Interviewer: The target is the UPF0179 protein MmarC7_0952 from Methanococcus maripaludis: MKKITLIGSELAKTGNEFIYLGPLEECEPCRFKRICHNNLDVGTRYKIVSVRSANHPCTVHENGVKVVEVMPAEFTIIIESKKALEGVTLTHVDVHCDRVCCENYLSCHPEGISGKYRVSSILPEKVECKKGNSLKKISIVPVQQ

The starting minibinder has 83 residues: QEWQKTLLRMARKGAEPEVIFAYLLEEIDAGRVDSDDAFVYVLGLSGYEHYPRLREVAKEMRLLVAVRNKDWDEAEKALKQIN

Predicted structure:
Amino acid sequence: MKKITLIGSELAKTGNEFIYLGPLEECEPCRFKRICHNNLDVGTRYKIVSVRSANHPCTVHENGVKVVEVMPAEFTIIIESKKALEGVTLTHVDVHCDRVCCENYLSCHPEGISGKYRVSSILPEKVECKKGNSLKKISIVPVQQ
Amino acid sequence: QEWQKTLLRMARKGAEPEVIFAYLLEEIDAGRVDSDDAFVYVLGLSGYEHYPRLREVAKEMRLLVAVRNKDWDEAEKALKQIN
Repeated sequence: MKKITLIGSELAKTGNEFIYLGPLEECEPCRFKRICHNNLDVGTRYKIVSVRSANHPCTVHENGVKVVEVMPAEFTIIIESKKALEGVTLTHVDVHCDRVCCENYLSCHPEGISGKYRVSSILPEKVECKKGNSLKKISIVPVQQ
Repeated sequence: QEWQKTLLRMARKGAEPEVIFAYLLEEIDAGRVDSDDAFVYVLGLSGYEHYPRLREVAKEMRLLVAVRNKDWDEAEKALKQIN
């Protein structure tokens, strides 16, 4: 379901994604508060599907904000092979690894997905792990909204 | 803690990614902040709507951390993302 919000102009491009954090203290007196912060779920990843060109001032975003349409995003994470089961709701997915410079580090240590996302598909790409973990790439979707 | 508060203040006030990275590098070089910890914090915040400039900071920090950890394969990958 498409939703309308305002997002920082630096991010306001079709195809860009963001995780919704919600309002900051600066947003309380803002005349756009109801548009920015009424329809989105905190911690959900959204993908921008359209951008309107008009730029509006914002105290949080230096270069202002633009009106966008967004949809909840399907995205990819990496989990242990034994947990990669299609249709299951994800819990306790962190891979035990401290190789923080690894290109896959964030994908192996996803935040805010427990109980909120389910496995949509298991991707065929092989995951290389220098720590020897047996890993799989999976696509995940929100369980319900 | 104190460096996290300063980092977030810089990002909210529209500091350029280069300025934010220079701040973090000084804290790391002085030994006040662990480079792995700083990177993980920046990387985790970079996906949120309010901190788009941290996405570029995270790219620079990944290279820094890879070099400091002598992970030359990851350093090469990180350098390609910057260029």

Where do they meet?

Designer: The binder's loop after helix 3 lies along target Phe18 to Gly22, while helices 3 to 5 cover target Arg99 to Leu106. All structures and binding effects here are inferred by computation, not observed. Residues are the binder's unless I assign them to the target.

Interviewer: Would Val65→Gly + Asp71→Glu + Glu74→Arg + Lys77→His be expected to raise or lower binding?

Designer: Lower it sharply, by prediction. Asp71 and Glu74 normally pair with target Arg99, and Lys77 with target Glu103. Arg74 may repel target Arg99, but no reliable pose emerges to show it.

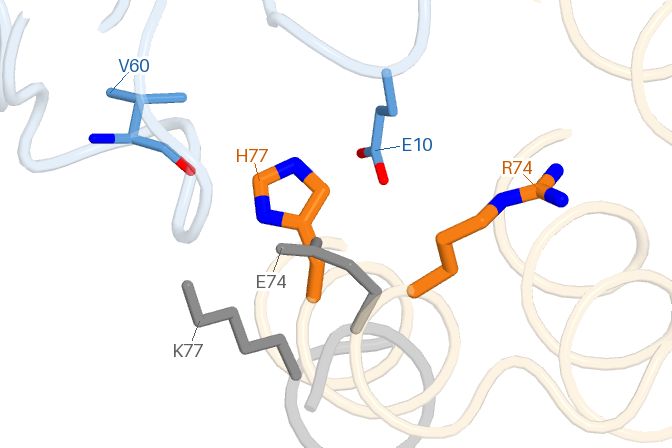
Glu74→Arg + Lys77→His overlaid near target Glu10 and Val60, with old side chains gray, new ones orange and target residues blue. The close-ups each come from a single predicted structure, whose polar contacts are dashed; a bond that most other predictions lack is treated as absent in the text.

Interviewer: Tell me if Arg53→Asp + Ala66→Val + Glu74→Lys compromises binding.

Designer: Yes, predicted binding is severely compromised. The placement becomes uncertain, plausibly because the charge reversals undo salt bridges to target Glu10 and Arg99.

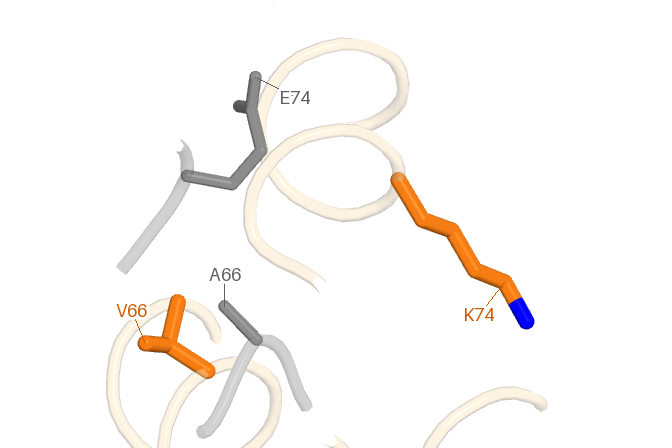
Glu74→Lys + Ala66→Val, with old and new side chains overlaid.

Interviewer: How does Val19→Thr + Glu26→Asp + Gly47→Glu + His50→Tyr affect the bound state?

Designer: Its modelled stability is about the same, so the parent sequence stays. The binder shifts, losing backbone hydrogen bonds to target Ile19, while Glu47 reaches target Leu106 and Tyr50 bonds to target His61. These may cancel out. Positions 19 and 26 make no lasting contact.

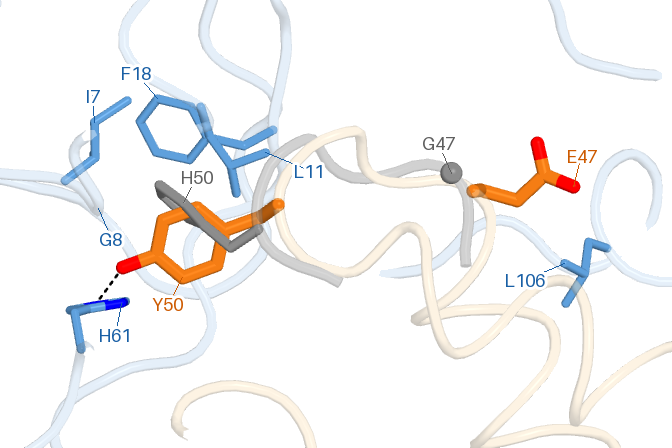
His50→Tyr + Gly47→Glu overlaid near target Leu11, His61 and Leu106.

Interviewer: Up, down, or flat: binding after Glu18→Ala + Val19→Thr + Gly47→Leu + Glu49→Gln?

Designer: Up, as computed, and this becomes the parent sequence. Leu47, ending helix 3, keeps glycine's backbone bond and adds hydrophobic contact with target Ile19 and Leu106. Gln49 retains glutamate's hydrogen bonds, and positions 18 and 19 stay off the interface. The added packing is a plausible cause, though not isolated.

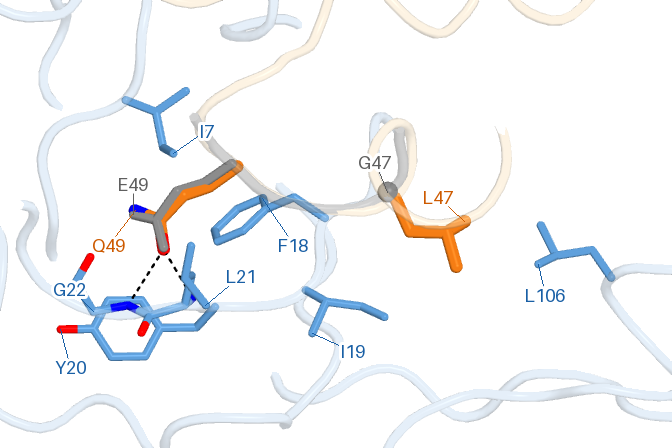
Glu49→Gln + Gly47→Leu beside target Phe18, Ile19, Tyr20 and Leu106.

Interviewer: Summarise the binding consequence of His50→Tyr + Pro52→Lys.

Designer: Reduced predicted binding. Tyr50 turns toward target Leu11 and Phe18, giving up histidine's bond to target Gly22, and the shifted binder loses Leu47's contacts. Lys52 sits near target Lys13, so repulsion may contribute.

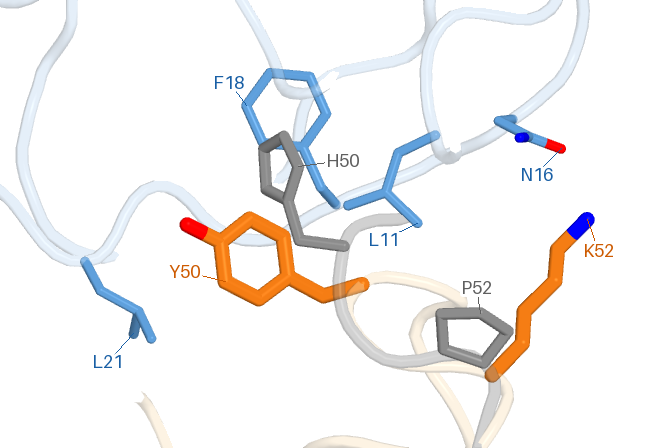
His50→Tyr + Pro52→Lys overlaid near target Leu11, Phe18 and Leu21.

Interviewer: Suppose I introduce Phe39→Leu + Leu47→Gln + Arg53→Lys. What happens?

Designer: Expected binding increases slightly, giving a new parent sequence. Leu39 in helix 3 touches target Cys101 as well as Val100. Gln47 preserves leucine's contacts, and its amide bonds to target Arg45. Together these may outweigh position 53's lost salt bridge to target Glu10.

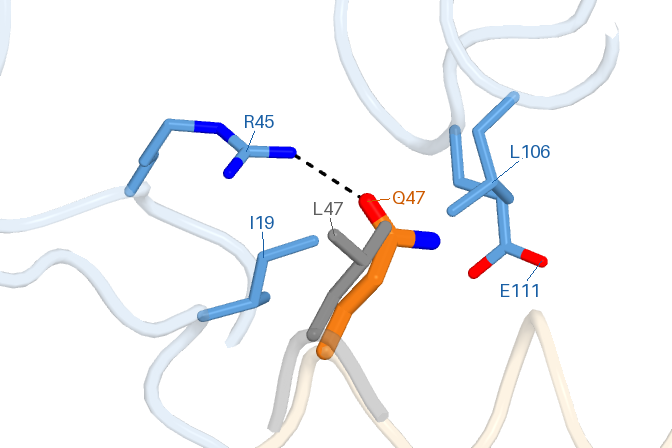
Leu47→Gln beside target Ile19, Arg45 and Leu106.

Interviewer: Would Ser35→Ala + Gln49→Lys raise or lower binding?

Designer: Lower it, the predictions suggest. Lys49 bonds to target Thr5 and Leu6 in place of the backbone of target Ile19 and Leu21, and His50 releases target Gly22. Position 35 has no stable contact, so the disturbed loop is the likelier cause.

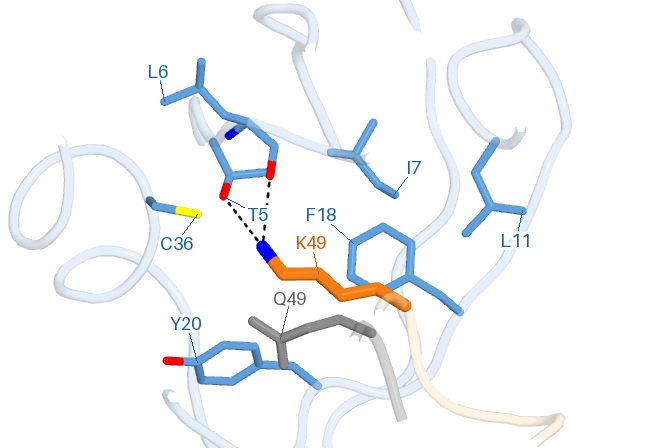
Gln49→Lys among target Thr5, Leu6, Phe18 and Tyr20.

Interviewer: Tell me if His50→Tyr + Lys53→Arg + Gln81→Glu compromises binding.

Designer: Yes, modelled binding falls steeply. Position 50 trades target Leu21, Gly22 and Leu24 for Leu11, and Gln47 loses target Ile19 and Arg45. Arg53 leaves target Glu10 for Glu62, perhaps drawing the loop away. Glu81 remains outside the interface.

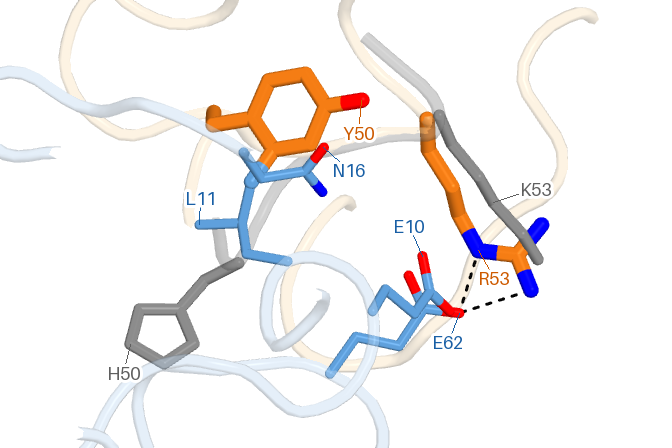
His50→Tyr + Lys53→Arg overlaid near target Glu10, Leu11 and Glu62.

Interviewer: How would you characterise the impact of Ala18→Glu + Gln49→Glu?

Designer: The bound state is predicted to be about as stable, and the parent sequence stands. Like glutamine, Glu49 lies against target Phe18 and Tyr20 and bonds to target Ile19 and Leu21. Both substitutions restore starting residues, hinting that neither position drove the earlier gain.

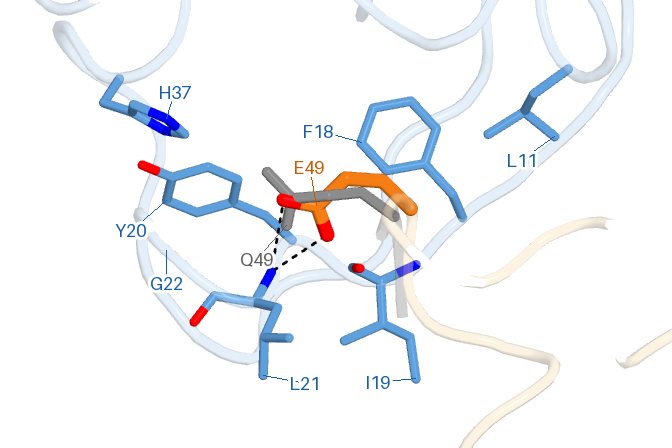
Gln49→Glu beside target Phe18, Ile19, Tyr20 and Leu21.

Interviewer: Up, down, or flat after Gln49→Leu + His50→Val + Asp73→Gln + Glu74→Leu?

Designer: Far down in predicted binding, with no dependable pose. The loop loses its polar side chains, and helix 5 loses the acids that pair with target Lys130 and Arg99. Either loss could be responsible.

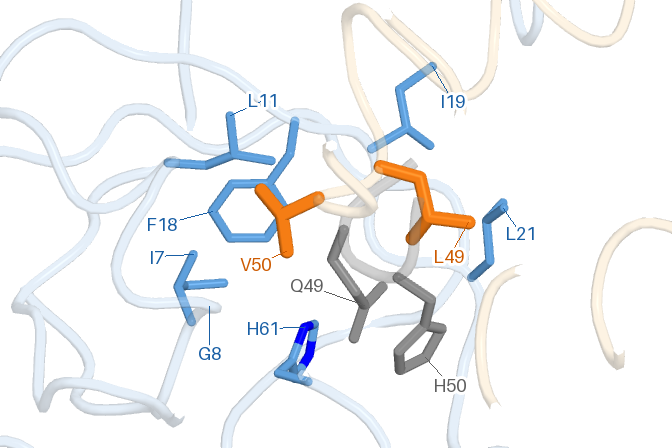
Gln49→Leu + His50→Val near target Phe18, Ile19 and Leu21.

Interviewer: Summarise the consequence of Arg12→Met + Gly14→His + Asp71→Leu + Glu74→Thr.

Designer: Greatly reduced computed binding. Met12 gives up arginine's salt bridge to target Glu26, and both it and His14 engage target Glu62 as the binder shifts. Positions 71 and 74 release target Arg99 and Cys101, and Gln47 leaves target Ile19. The new contacts apparently cannot compensate.

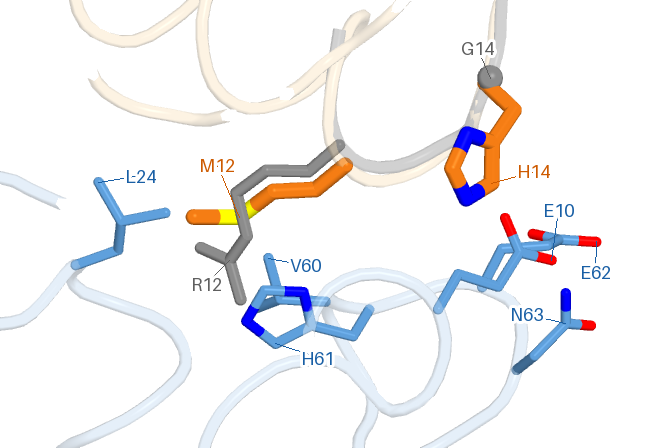
Arg12→Met + Gly14→His overlaid near target Glu10, Leu24 and Glu62.

Interviewer: What happens if I introduce Gln47→Leu + His50→Tyr?

Designer: Predicted binding increases slightly, and this becomes the parent sequence. Leu47 forgoes the bond to target Arg45 but holds target Ile19 and Leu106. Tyr50 keeps histidine's contacts, including target Gly22, while its larger ring reaches target Val60 and His61. Earlier Tyr50 designs lacked that backbone bond, so tyrosine's value probably depends on the accompanying substitutions.

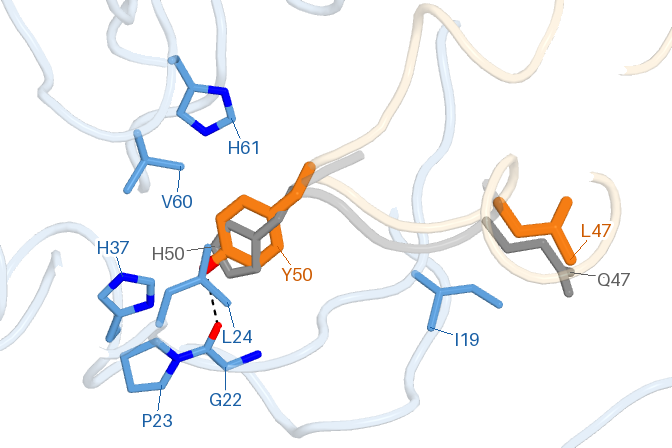
His50→Tyr + Gln47→Leu beside target Ile19, Gly22, Val60 and His61.

Interviewer: Would Ala38→Val + Leu43→Arg + Gly44→Lys + Ala66→Leu raise or lower binding?

Designer: Lower it, as modelled. In helix 3, Arg43 gains bonds to the backbone of target Val100 and Cys102, and Lys44 pairs with target Glu111. However, Leu39 loses target Cys101 and Leu47 loses target Leu106, suggesting that the added bulk disturbs the fit.

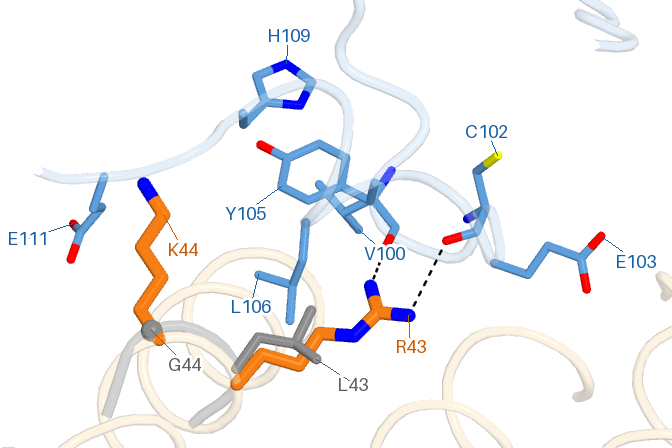
Leu43→Arg + Gly44→Lys beside target Val100, Cys102, Leu106 and Glu111.

Interviewer: Tell me if Leu39→Lys + Gly44→Leu + Tyr48→Ile + Gln49→Ile compromises binding.

Designer: Yes, heavily by prediction, leaving the pose unresolved. Lys39 puts charge where leucine meets target Val100 and Cys101, and isoleucines cannot reproduce the side-chain bonds from Tyr48 to target Glu111 and Gln49 to target Leu21. Any of these could contribute.

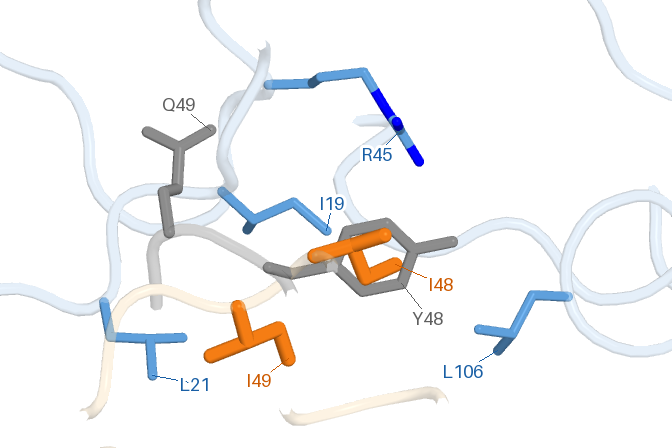
Gln49→Ile + Tyr48→Ile overlaid near target Ile19, Leu21 and Arg45.

Interviewer: How does Gly44→Lys + Ala66→Leu affect the bound state?

Designer: It is predicted to be destabilised. Lys44 reaches target Glu111 without a salt bridge, and Leu66 touches target Cys101 as alanine does. Leu39 again loses target Cys101, and salt bridges to target Glu10 and Glu26 disappear. This pair is unfavorable even without Val38 and Arg43, perhaps through crowding at either position.

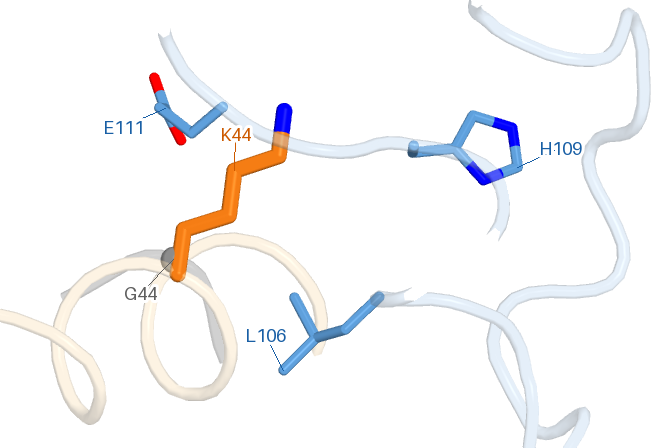
Gly44→Lys beside target Leu106, His109 and Glu111.

Interviewer: Which design comes out best overall?

Designer: The one carrying Glu18→Ala + Val19→Thr + Phe39→Leu + Gly47→Leu + Glu49→Gln + His50→Tyr + Arg53→Lys, predicted to bind far better than the start, with a confidently modelled interface: QEWQKTLLRMARKGAEPATIFAYLLEEIDAGRVDSDDALVYVLGLSLYQYYPKLREVAKEMRLLVAVRNKDWDEAEKALKQIN

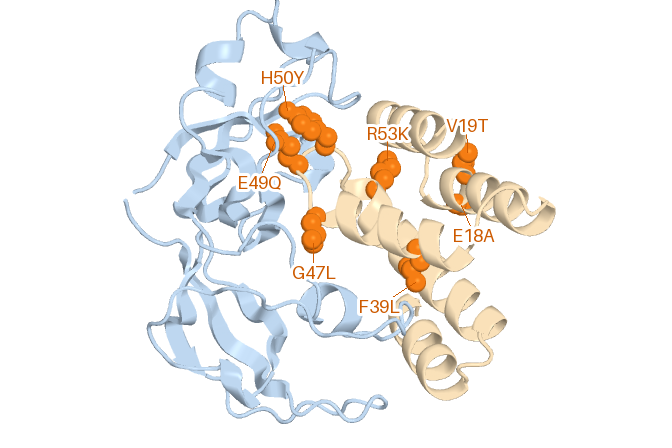
The whole complex, with the target pale blue, the binder pale orange and substituted side chains as orange spheres.

Interviewer: What does this target want from a binder?

Designer: The predictions favor holding two patches together. At the first, they favor leucine or glutamine at 47 and glutamine or glutamate at 49, both bonded to the backbone of target Ile19. Tyr48 stays alongside, with histidine or tyrosine at 50 placed to reach target Gly22.

At the second, they favor hydrophobic residues at 39, 40 and 43 against target Val100, Cys101, Tyr105 and Leu106, small residues at 44 and 66, and acids at 71, 73 and 74 facing target Arg99 and Lys130.

They disfavor lysine or aliphatic residues at 49, and new contacts gained by dislodging the loop. Every design that replaces Glu74 fares far worse, though always alongside other substitutions, so the predictions favor keeping it.